Scientist: The target is a cyclophilin-like domain-containing protein from Pseudomonadota.

Its sequence is: MKQKCTLPLLALIFISTFSLSEAKTVKIKITLESTTGQQSHTATLEDNPTAQALLAQLPLTLKAENYGGIEKIAYLPQKLPDSPSHNGNFAPKAGDVTYYAPWGNLALFHGSTKPANGLVYLGRFASEFRPSATANQIRIERIE

The starting antibody Fv is: VH: QITLKESGPTLVKPTQTLTLTCTFSGFSLDEYRLKVSWIRQPPGKALEWLASIFEEDSKEYNPSLKSRLTVTKDTSKNQVVLTMTNMDPVDTATYYCARQDMNTPDYWGQGTLVTVSS VL: DIQMTQSPSSLSTSVGDRVTITCRASQDIGFMLAWYQQKPGKAPKLLIYDNSTLHSGVASRFSGSGSGTDFTFTISSLQPEDVATYFCQQSRTAPVTFGQGTKLEIK

A model of the two together, with the target as the first chain:
């Protein structure tokens, strides 16, 4: 007359499978290279579709350029998908790691500007980001 | 409708300073990633970029001319001003201002011919 | 700086003919190339950006192709109003740089 031994176990399995709401943050290493040496910085990325698509392309070696007085940029080989919850709703500041969708480039901020549609927040550097003006290449790699 | 117009002197003497004003409408130079550029064309010659000013107020200058160039903006007036010192007859050209989006000058002013002679 | 070299420097052809102008970049610019038309005494007019995208209001007889370092501008059937000088411009890297131009005439 003991017919109730298996149902509680199935309920525990379902609860375990729905704990996937945890945000996964991933660390990357960005190494800037110039004629005088290299600088490495660790960044923590948000768990958004744009950051996940960037991670899927790593490792990367890209030409780096100055854009204006506040950004180091690099064009990606493939455009990334949007993340509407992280697009255009923040004011960039020094240390922000971002993606500018209209041009398909990473934008690494070392200064501040206004929010802009098409600018997607990816994450931040863990330490102060002061790129050399002569840095012309970046390497990007995932860190476990 | 996007328009740009250059204004300033059409004749300057050697050694004088040239000041040109670009007045524009249909856009504001406070939109992210926009810049206004100055580009000149000597008669019968190729276009030559001179200077750009970004919405965040940083400036870029042609390296061969940068000691002679200054660019400034007044966003409230929709104006950009180019100053070029120590003018020489080889600087005779049509001077254009242009809106630049994604490194492409997409809208140009009509241009102003500046003649440098004694 | 990225140097842009056009060929030919001048071209004379007949109404209705196909016109081809080439542009070479000194390094890989992907697809980030523009073409301009400039008539005497006028400002340059943007025709094509990103290699092959027609700017608003530009006639469909104009086209662009290529990638990397080698690019081609084509007028499929030359019209009398197409007499002008044509320039390429790279948009990959600041500072923007221009080709020396190709003067197109009707014989």
């Amino acid at each position: 007359m003991k017919q109730k031994c298996t149902l509680p176990l199935l309920a525990l399995i379902f609860i375990s499978t729905f704990s996937l709401s945890e945000a996964k943050t991933v660390k990357i290493k960005i190494t800037l290279e110039s004629t005088t040496g290299q600088q490495s910085h660790t960044a923590t990325l948000e768990d958004n579709p744009t950051a996940q698509a960037l991670l899927a392309q790593l490792p990367l070696t890209l030409k780096a350029e100055n854009y204006g007085g506040i950004e180091k940029i690099a064009y990606l080989p493939q455009k990334l998908p949007d993340s509407p919850s992280h697009n255009g709703n923040f004011a960039p500041k020094a240390g922000d790691v971002t993606y500018y969708a209209p041009w398909g480039n990473l934008a690494l901020f070392h200064g501040s500007t206004k929010p802009a549609n098409g600018l997607v927040y990816l994450g931040r550097f863990a330490s102060e980001f002061r790129p050399s003006a002569t840095a012309n290449q970046i390497r990007i790699e995932r860190i476990e | 409708q996007i328009t740009l117009k250059e204004s300033g002197p059409t004749l300057v003497k050697p050694t004088q300073t040239l000041t040109l004003t670009c007045t524009f409408s249909g856009f504001s130079l406070d939109e992210y990633r926009l810049k206004v550029s100055w580009i000149r064309q000597p008669p019968g010659k190729a276009l030559e970029w001179l200077a750009s000013i970004f919405e965040e107020d940083s400036k870029e200058y042609n390296p061969s001319l940068k000691s002679r160039l200054t660019v400034t903006k007044d966003t409230s007036k929709n104006q950009v001003v180019l100053t070029m010192t120590n003018m020489d007859p080889v600087d005779t050209a049509t001077y254009y201002c242009a809106r630049q989006d994604m490194n492409t000058p997409d809208y140009w002013g009509q241009g102003t011919l500046v003649t440098v002679s004694s | 700086d990225i140097q842009m070299t056009q060929s030919p420097s001048s071209l004379s052809t007949s109404v209705g003919d196909r016109v081809t102008i080439t542009c070479r970049a000194s390094q890989d610019i992907g697809f980030m190339l523009a073409w301009y038309q400039q008539k005497p005494g006028k400002a340059p007019k943007l025709l094509i950006y990103d290699n092959s995208t027609l700017h608003s209001g530009v006639a469909s007889r104009f086209s662009g192709s290529g990638s990397g370092t080698d690019f081609t501008f084509t007028i499929s059937s030359l019209q009398p109003e197409d007499v002008a000088t044509y320039f390429c411009q790279q948009s990959r890297t600041a500072p923007v740089t221009f080709g020396q131009g190709t003067k197109l005439e009707i014989k």

Colleague: All structures and binding outcomes here are computational estimates, and none has been measured.

Scientist: Numbering each chain sequentially, what happens with VH Glu56→Asp, VL Met32→Glu and VL Arg92→Lys together?

Colleague: VH Glu56 hydrogen-bonds to the target's Gly69 backbone and lies against its Ile70. Both VL residues rest on target Tyr75, and VL Arg92 forms a salt bridge with target Glu65. The variant scores far below the starting design, which remains the incumbent. No reliable binding mode emerges, so lost reach and added charge are only possible explanations.

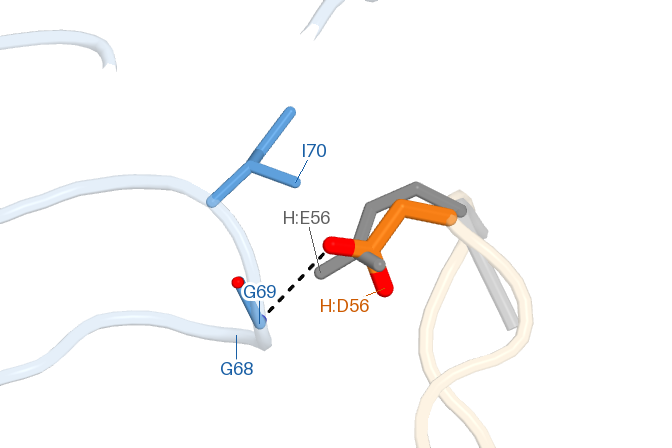
VH Glu56→Asp is shown with the old side chain gray, the new one orange, and target Gly68, Gly69 and Ile70 blue. Only one of the repeated predictions is pictured each time, with dashes for its possible hydrogen bonds; some don't hold up in repeat predictions, and the text doesn't count them.

Scientist: What about VH Leu34→Ile, Glu55→Thr and Ser58→Arg?

Colleague: VH Leu34 grazes target Tyr67, VH Glu55 grazes target Thr113, and VH Ser58 hydrogen-bonds to the target's Gly69 backbone. The combination is expected to hurt badly, and its placement is uncertain. Arginine may be too large so near the target's backbone, but its effect isn't isolated.

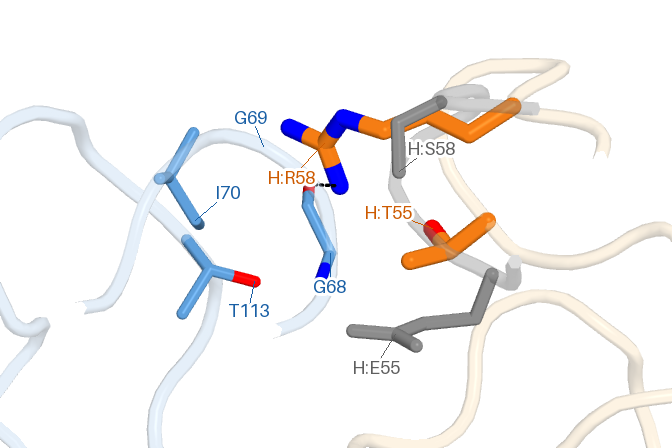
VH Ser58→Arg and Glu55→Thr appear with target Gly68, Gly69, Ile70 and Thr113.

Scientist: How does VH Arg33→Ile fare alone?

Colleague: On the target, this arginine pairs with Glu71, hydrogen-bonds to Asn105, makes a backbone hydrogen bond with Tyr67, and lies among Tyr67, Tyr100 and Trp103. Replacing it is predicted to be strongly deleterious, leaving no convincing complex. Arginine probably suits the site because it can run past aromatic rings and deliver a charge beyond them, which short, nonpolar isoleucine cannot.

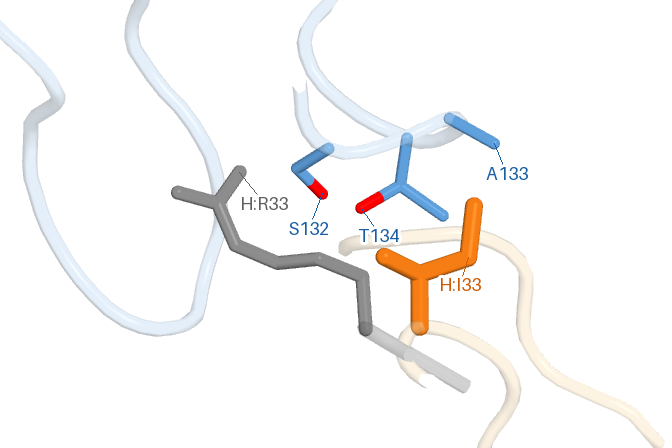
VH Arg33→Ile is shown near target Ser132, Ala133 and Thr134, with the old binder laid onto the new pose.

Scientist: And VH Phe54→Arg with VL Met32→Leu and VL Arg92→Gln?

Colleague: VH Phe54 covers target Tyr67 and Gly68, while the VL pair contacts target Tyr75 and, through the arginine, Glu65. This variant heavily underperforms in silico. It has no trustworthy pose, though losing aromatic packing or the salt bridge could contribute.

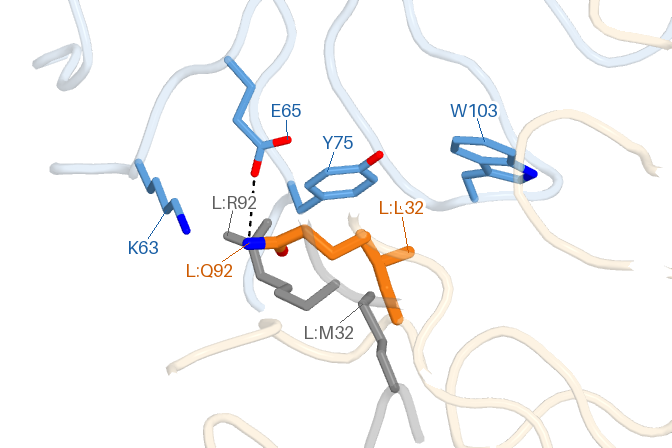
VL Arg92→Gln and Met32→Leu appear with target Lys63, Glu65, Tyr75 and Trp103.

Scientist: What does VH Met102→Gly do?

Colleague: That methionine, in CDR-H3, leans on target Trp103. The variant scores above the incumbent and replaces it. Glycine only brushes target Tyr67 and Trp103, so the contacts don't explain the gain. Removing the side chain may relieve crowding or let the loop bend more favorably.

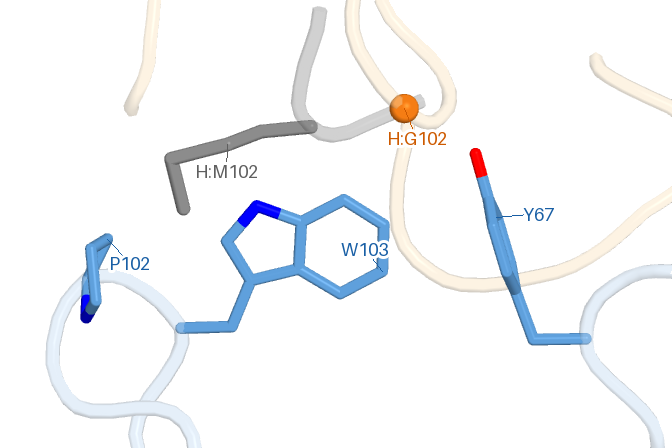
VH Met102→Gly is shown with target Tyr67, Pro102 and Trp103.

Scientist: On that background, what about VL Gly30→Arg?

Colleague: This CDR-L1 glycine has no consistent target contact. The change is predicted to be neutral and isn't kept. Arginine reaches target Tyr75, but that packing apparently adds little.

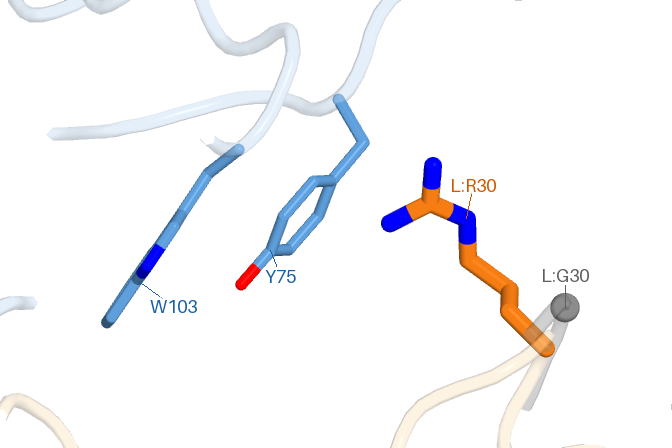
VL Gly30→Arg appears with target Tyr75 and Trp103.

Scientist: How about VH Ser58→Asp?

Colleague: The CDR-H2 serine hydrogen-bonds to the target's Gly69 backbone. Aspartate scores far below the incumbent, with no dependable binding mode. Unlike a hydroxyl, its carboxylate cannot donate a hydrogen bond, and its charge may sit poorly beside backbone carbonyls.

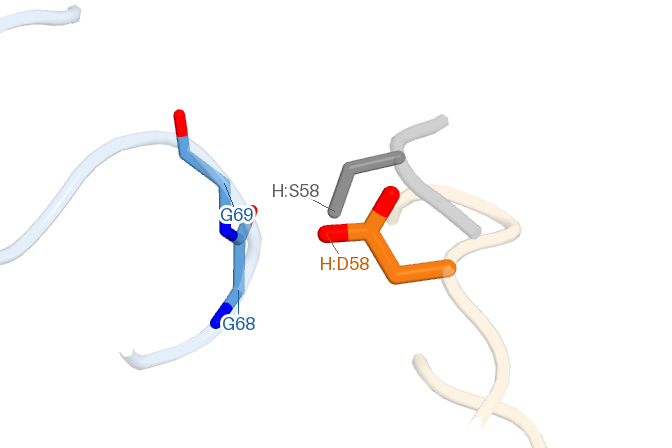
VH Ser58→Asp is shown with target Gly68 and Gly69.

Scientist: What follows from VH Lys35→Glu?

Colleague: The lysine, in CDR-H1, makes only glancing contact with target Tyr67. Reversing its charge is expected to hurt greatly. Glutamate does hydrogen-bond to that tyrosine, so the contacts alone don't account for this. Negative charge may be unwelcome at a site that already includes target Glu65 and Glu71.

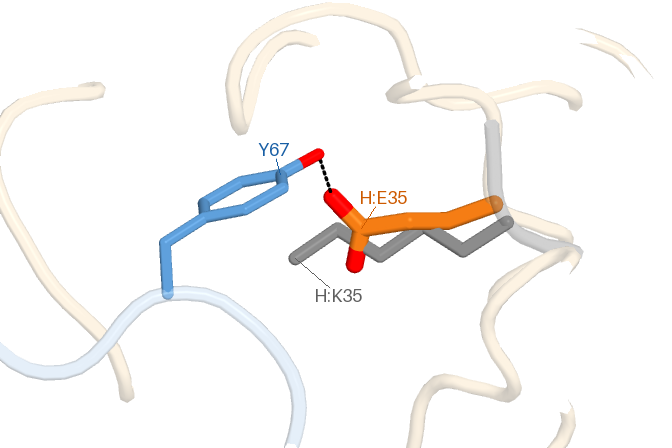
VH Lys35→Glu appears with target Tyr67.

Scientist: And VH Lys35→Arg with VH Glu56→Phe?

Colleague: The lysine skims target Tyr67, and the glutamate engages the target's Gly69 backbone and Ile70. The pair underperforms severely in silico and cannot be placed reliably. Arginine keeps the charge but adds bulk, while phenylalanine has no side-chain group for hydrogen bonding. Either could be responsible.

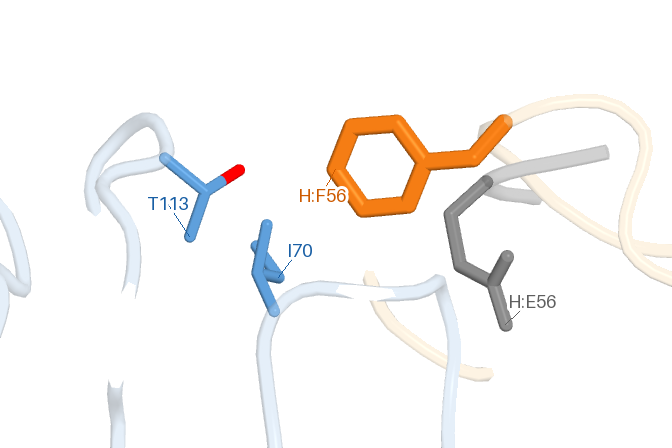
VH Glu56→Phe is shown near target Ile70 and Thr113, with the old binder laid onto the new pose.

Scientist: What about VH Ser28→Glu, VH Val36→Ile and VL Asn51→Ala?

Colleague: None of the old residues contacts the target steadily. Together the changes are predicted to be beneficial, and all three enter the incumbent. The new residues make no steady contact either. However, VL Met32 now reaches target Trp103, and VL Arg92 trades its salt bridge to target Glu65 for a backbone hydrogen bond with target Tyr75. That suggests an indirect adjustment of the loops, which can't be assigned to one change.

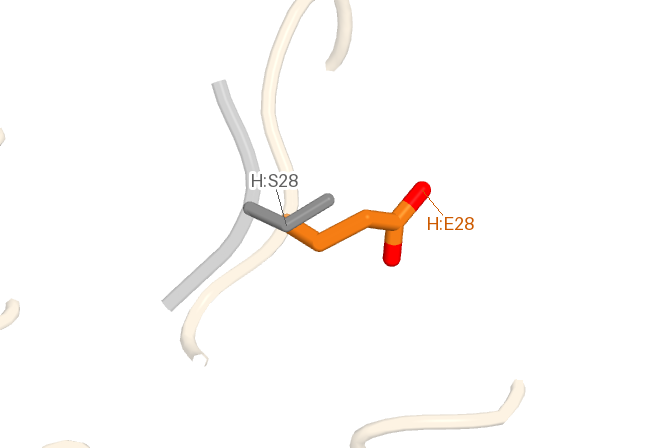
VH Ser28→Glu is shown with no target residue close enough to draw.

Scientist: How do VH Glu56→Tyr and VL Gly30→Arg do together?

Colleague: The glutamate still meets the target's Gly69 backbone and Ile70, and the glycine has no regular partner. This variant outperforms the incumbent in silico and takes its place. VH Tyr56 hydrogen-bonds to the target's Gly68 backbone and lies against its Gly68, Ile70 and Thr113. VL Arg30 rests on target Tyr75 and bonds to the backbone of target Trp103.

Elsewhere, VH Ser58 shifts its bond to target Gly68, VL Arg92 swaps its backbone bond back for the salt bridge, and VH Asp30 loses its salt bridge to target Lys114. Tyrosine plausibly helps by combining a broad ring with hydrogen bonding. Yet VL Arg30, though neutral earlier, makes a new bond here, so either change may contribute.

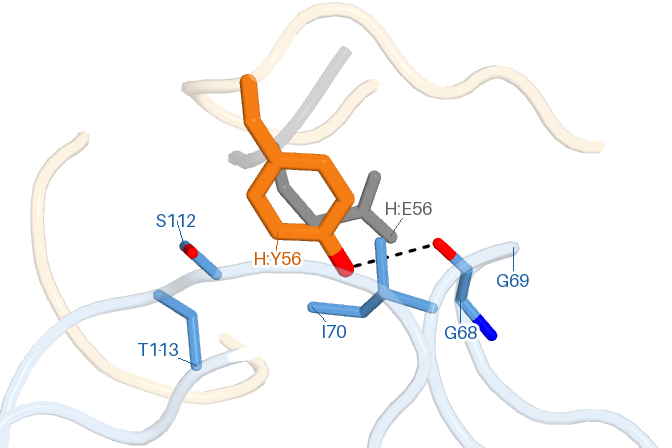
VH Glu56→Tyr appears with target Gly68, Gly69, Ile70, Ser112 and Thr113.

Scientist: What happens with VH Glu31→Tyr and VH Tyr32→Leu?

Colleague: VH Glu31 hardly reaches target Lys114. VH Tyr32 hydrogen-bonds to target Glu71 and nestles among that residue and the target's Tyr100, Phe109, Thr113, Ala116 and Leu119. The variant scores far below the incumbent. VH Tyr31 finds no steady partner, and VH Leu32 retains only target Phe109, Ala116 and Leu119. VH Glu55 gains a salt bridge to target Lys114, but VH Arg33 and Gly102 lose their bonds to target Asn105 and Tyr67, respectively. An underfilled pocket lacking the tyrosine hydroxyl is the likeliest cause, though it isn't isolated.

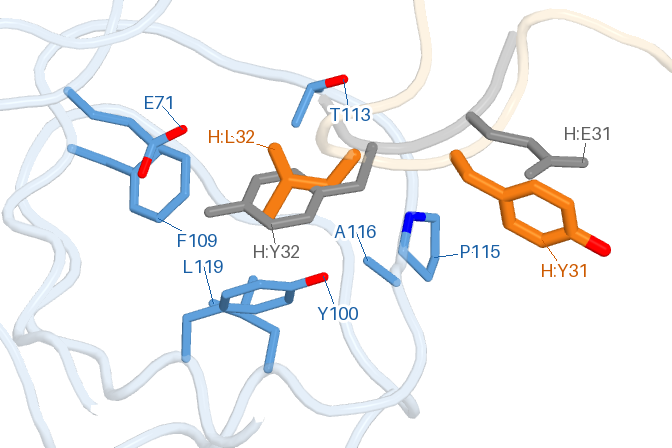
VH Tyr32→Leu and Glu31→Tyr are shown with target Glu71, Tyr100, Phe109, Thr113, Pro115, Ala116 and Leu119.

Scientist: And VH Asp30→Tyr, VH Asn103→Leu and VL Met32→Tyr?

Colleague: VH Asp30 lightly touches target Lys114, VH Asn103 grazes target Tyr67 and Trp103, and VL Met32 sits against target Tyr75 and Trp103. The set is predicted to be highly deleterious and yields no credible pose. A rigid ring may fit less well than flexible methionine, but the cause is unresolved.

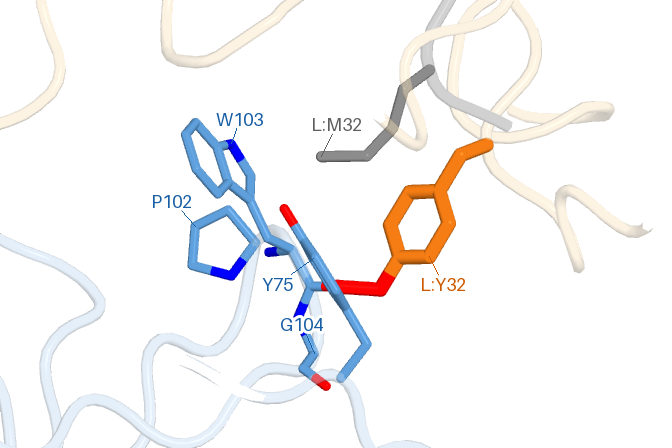
VL Met32→Tyr appears with target Tyr75, Pro102, Trp103 and Gly104.

Scientist: What about VH Tyr56→Gln, VH Asn103→Arg and VL Met32→Phe?

Colleague: On the target, the tyrosine spans Gly68, Ile70 and Thr113, the asparagine skims Tyr67 and Trp103, and the methionine contacts Tyr75 and Trp103. These changes are expected to hurt considerably. VH Gln56 keeps the backbone bond to target Gly68 but packs only against target Ile70, and VL Phe32 loses target Trp103. VH Arg103 bonds to target Tyr75 and lies on target Trp103, yet VH Lys35, VH Gly102 and VL Arg30 all lose hydrogen bonds. The new contacts seemingly cannot offset these scattered losses.

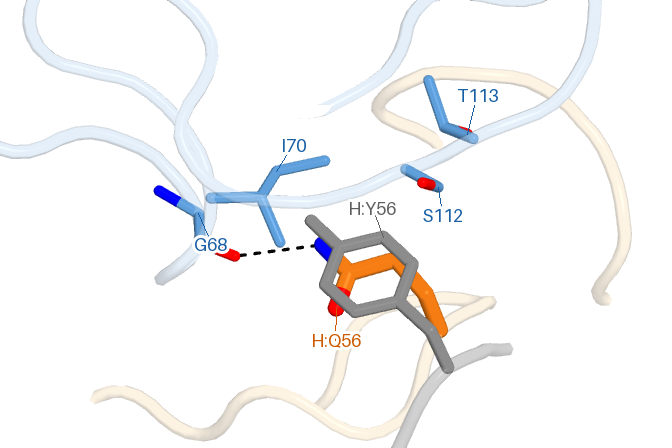
VH Tyr56→Gln is shown with target Gly68, Ile70, Ser112 and Thr113.

Scientist: How does VH Ser58→Thr compare?

Colleague: The serine now bonds to the target's Gly68 backbone. Threonine scores about level with it, so serine stays. The bond persists, with some added packing on the same glycine, suggesting that the hydroxyl matters and the extra methyl is merely tolerated.

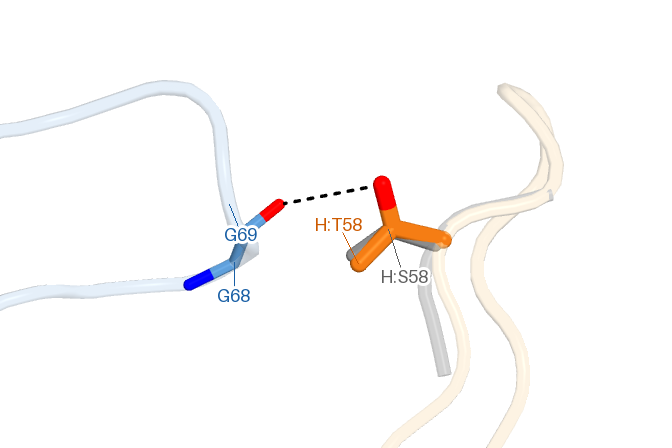
VH Ser58→Thr appears with target Gly68 and Gly69.

Scientist: What do VH Arg33→Tyr and VH Tyr56→Thr do?

Colleague: The arginine links target Glu71 and Asn105 amid the aromatic rings, while the tyrosine covers target Gly68, Ile70 and Thr113. The variant underperforms in silico by a wide margin. VH Tyr33 keeps the aromatic contacts and adds target Ala116, but loses the polar links. VH Thr56 only brushes target Thr113. VH Tyr32 also shifts toward target Tyr67 and Gly68, away from target Tyr100, Ala116 and Leu119. Packing alone probably cannot replace the arginine, although the threonine may share the blame.

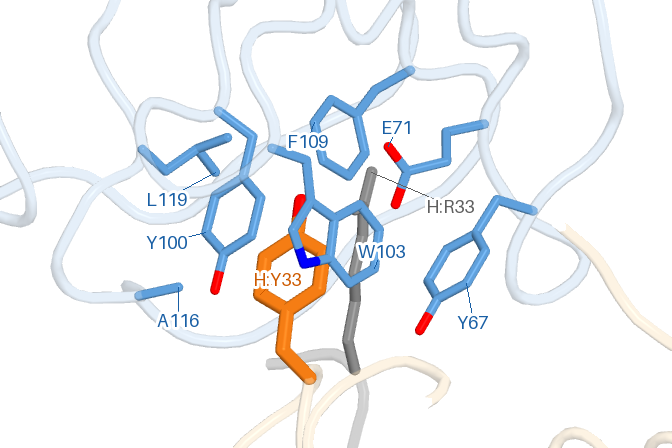
VH Arg33→Tyr is shown with target Tyr67, Glu71, Tyr100, Trp103, Phe109, Ala116 and Leu119.

Scientist: And VH Arg33→Ile with VL Arg92→Asn?

Colleague: These arginines form salt bridges with target Glu71 and Glu65, respectively, and both lie against aromatic rings. The pair is predicted to be strongly deleterious, with no well-defined complex. The isoleucine is already damaging alone on the starting design, so this says little about the asparagine.

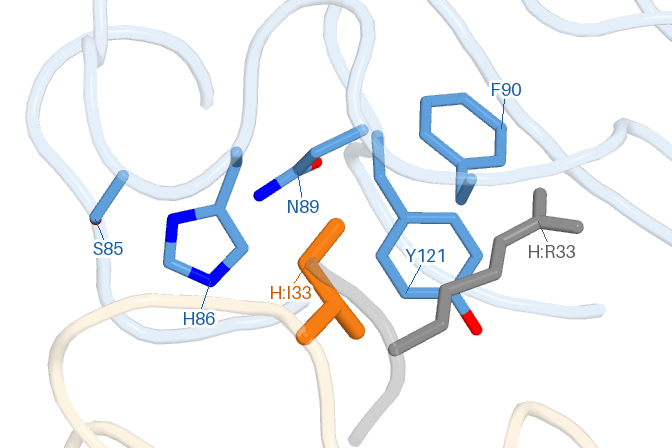
VH Arg33→Ile appears near target Ser85, His86, Asn89, Phe90 and Tyr121, with the old binder laid onto the new pose.

Scientist: Which design ranks highest overall?

Colleague: It is the incumbent carrying VH Ser28→Glu, Val36→Ile, Glu56→Tyr and Met102→Gly, plus VL Gly30→Arg and Asn51→Ala. It scores far above the start, and its interface is predicted with confidence.

Its sequence is: VH: QITLKESGPTLVKPTQTLTLTCTFSGFELDEYRLKISWIRQPPGKALEWLASIFEYDSKEYNPSLKSRLTVTKDTSKNQVVLTMTNMDPVDTATYYCARQDGNTPDYWGQGTLVTVSS VL: DIQMTQSPSSLSTSVGDRVTITCRASQDIRFMLAWYQQKPGKAPKLLIYDASTLHSGVASRFSGSGSGTDFTFTISSLQPEDVATYFCQQSRTAPVTFGQGTKLEIK

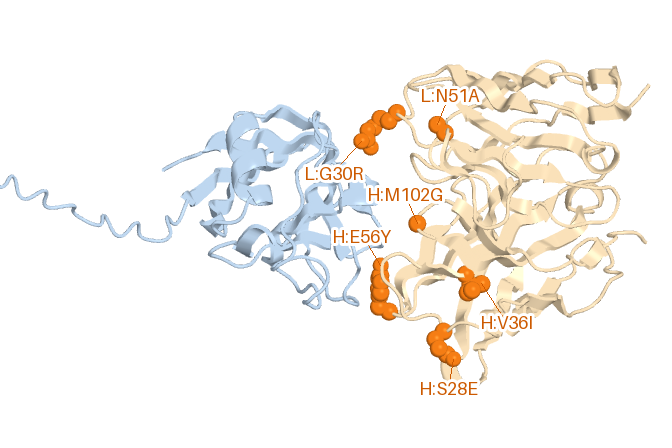
The whole complex shows the target in pale blue and the binder in pale orange, with side chains that differ from the start as orange spheres.

Scientist: So what does this target want from a binder?

Colleague: The predictions favor a CDR-H1 core in which VH Tyr32 fills a largely hydrophobic pocket and VH Arg33 lies among aromatic rings, both engaging target Glu71. Along the target's Tyr67 to Ile70 stretch, they favor aromatic packing from VH Phe54, a ring that can hydrogen-bond at VH position 56, and a small hydroxyl side chain at VH position 58. VH Lys35 and the backbone of a minimal VH Gly102 bond to target Tyr67. In the top design, flexible VL Met32 and long VL Arg30 meet target Tyr75 and Trp103, while VL Arg92 pairs with target Glu65, though their separate contributions are less certain.

The predictions argue most directly against isoleucine at VH position 33 and acidic residues at VH positions 35 and 58. More tentatively, since the changes come in groups, they disfavor shrinking VH Tyr32 or Tyr56 and replacing VL Met32.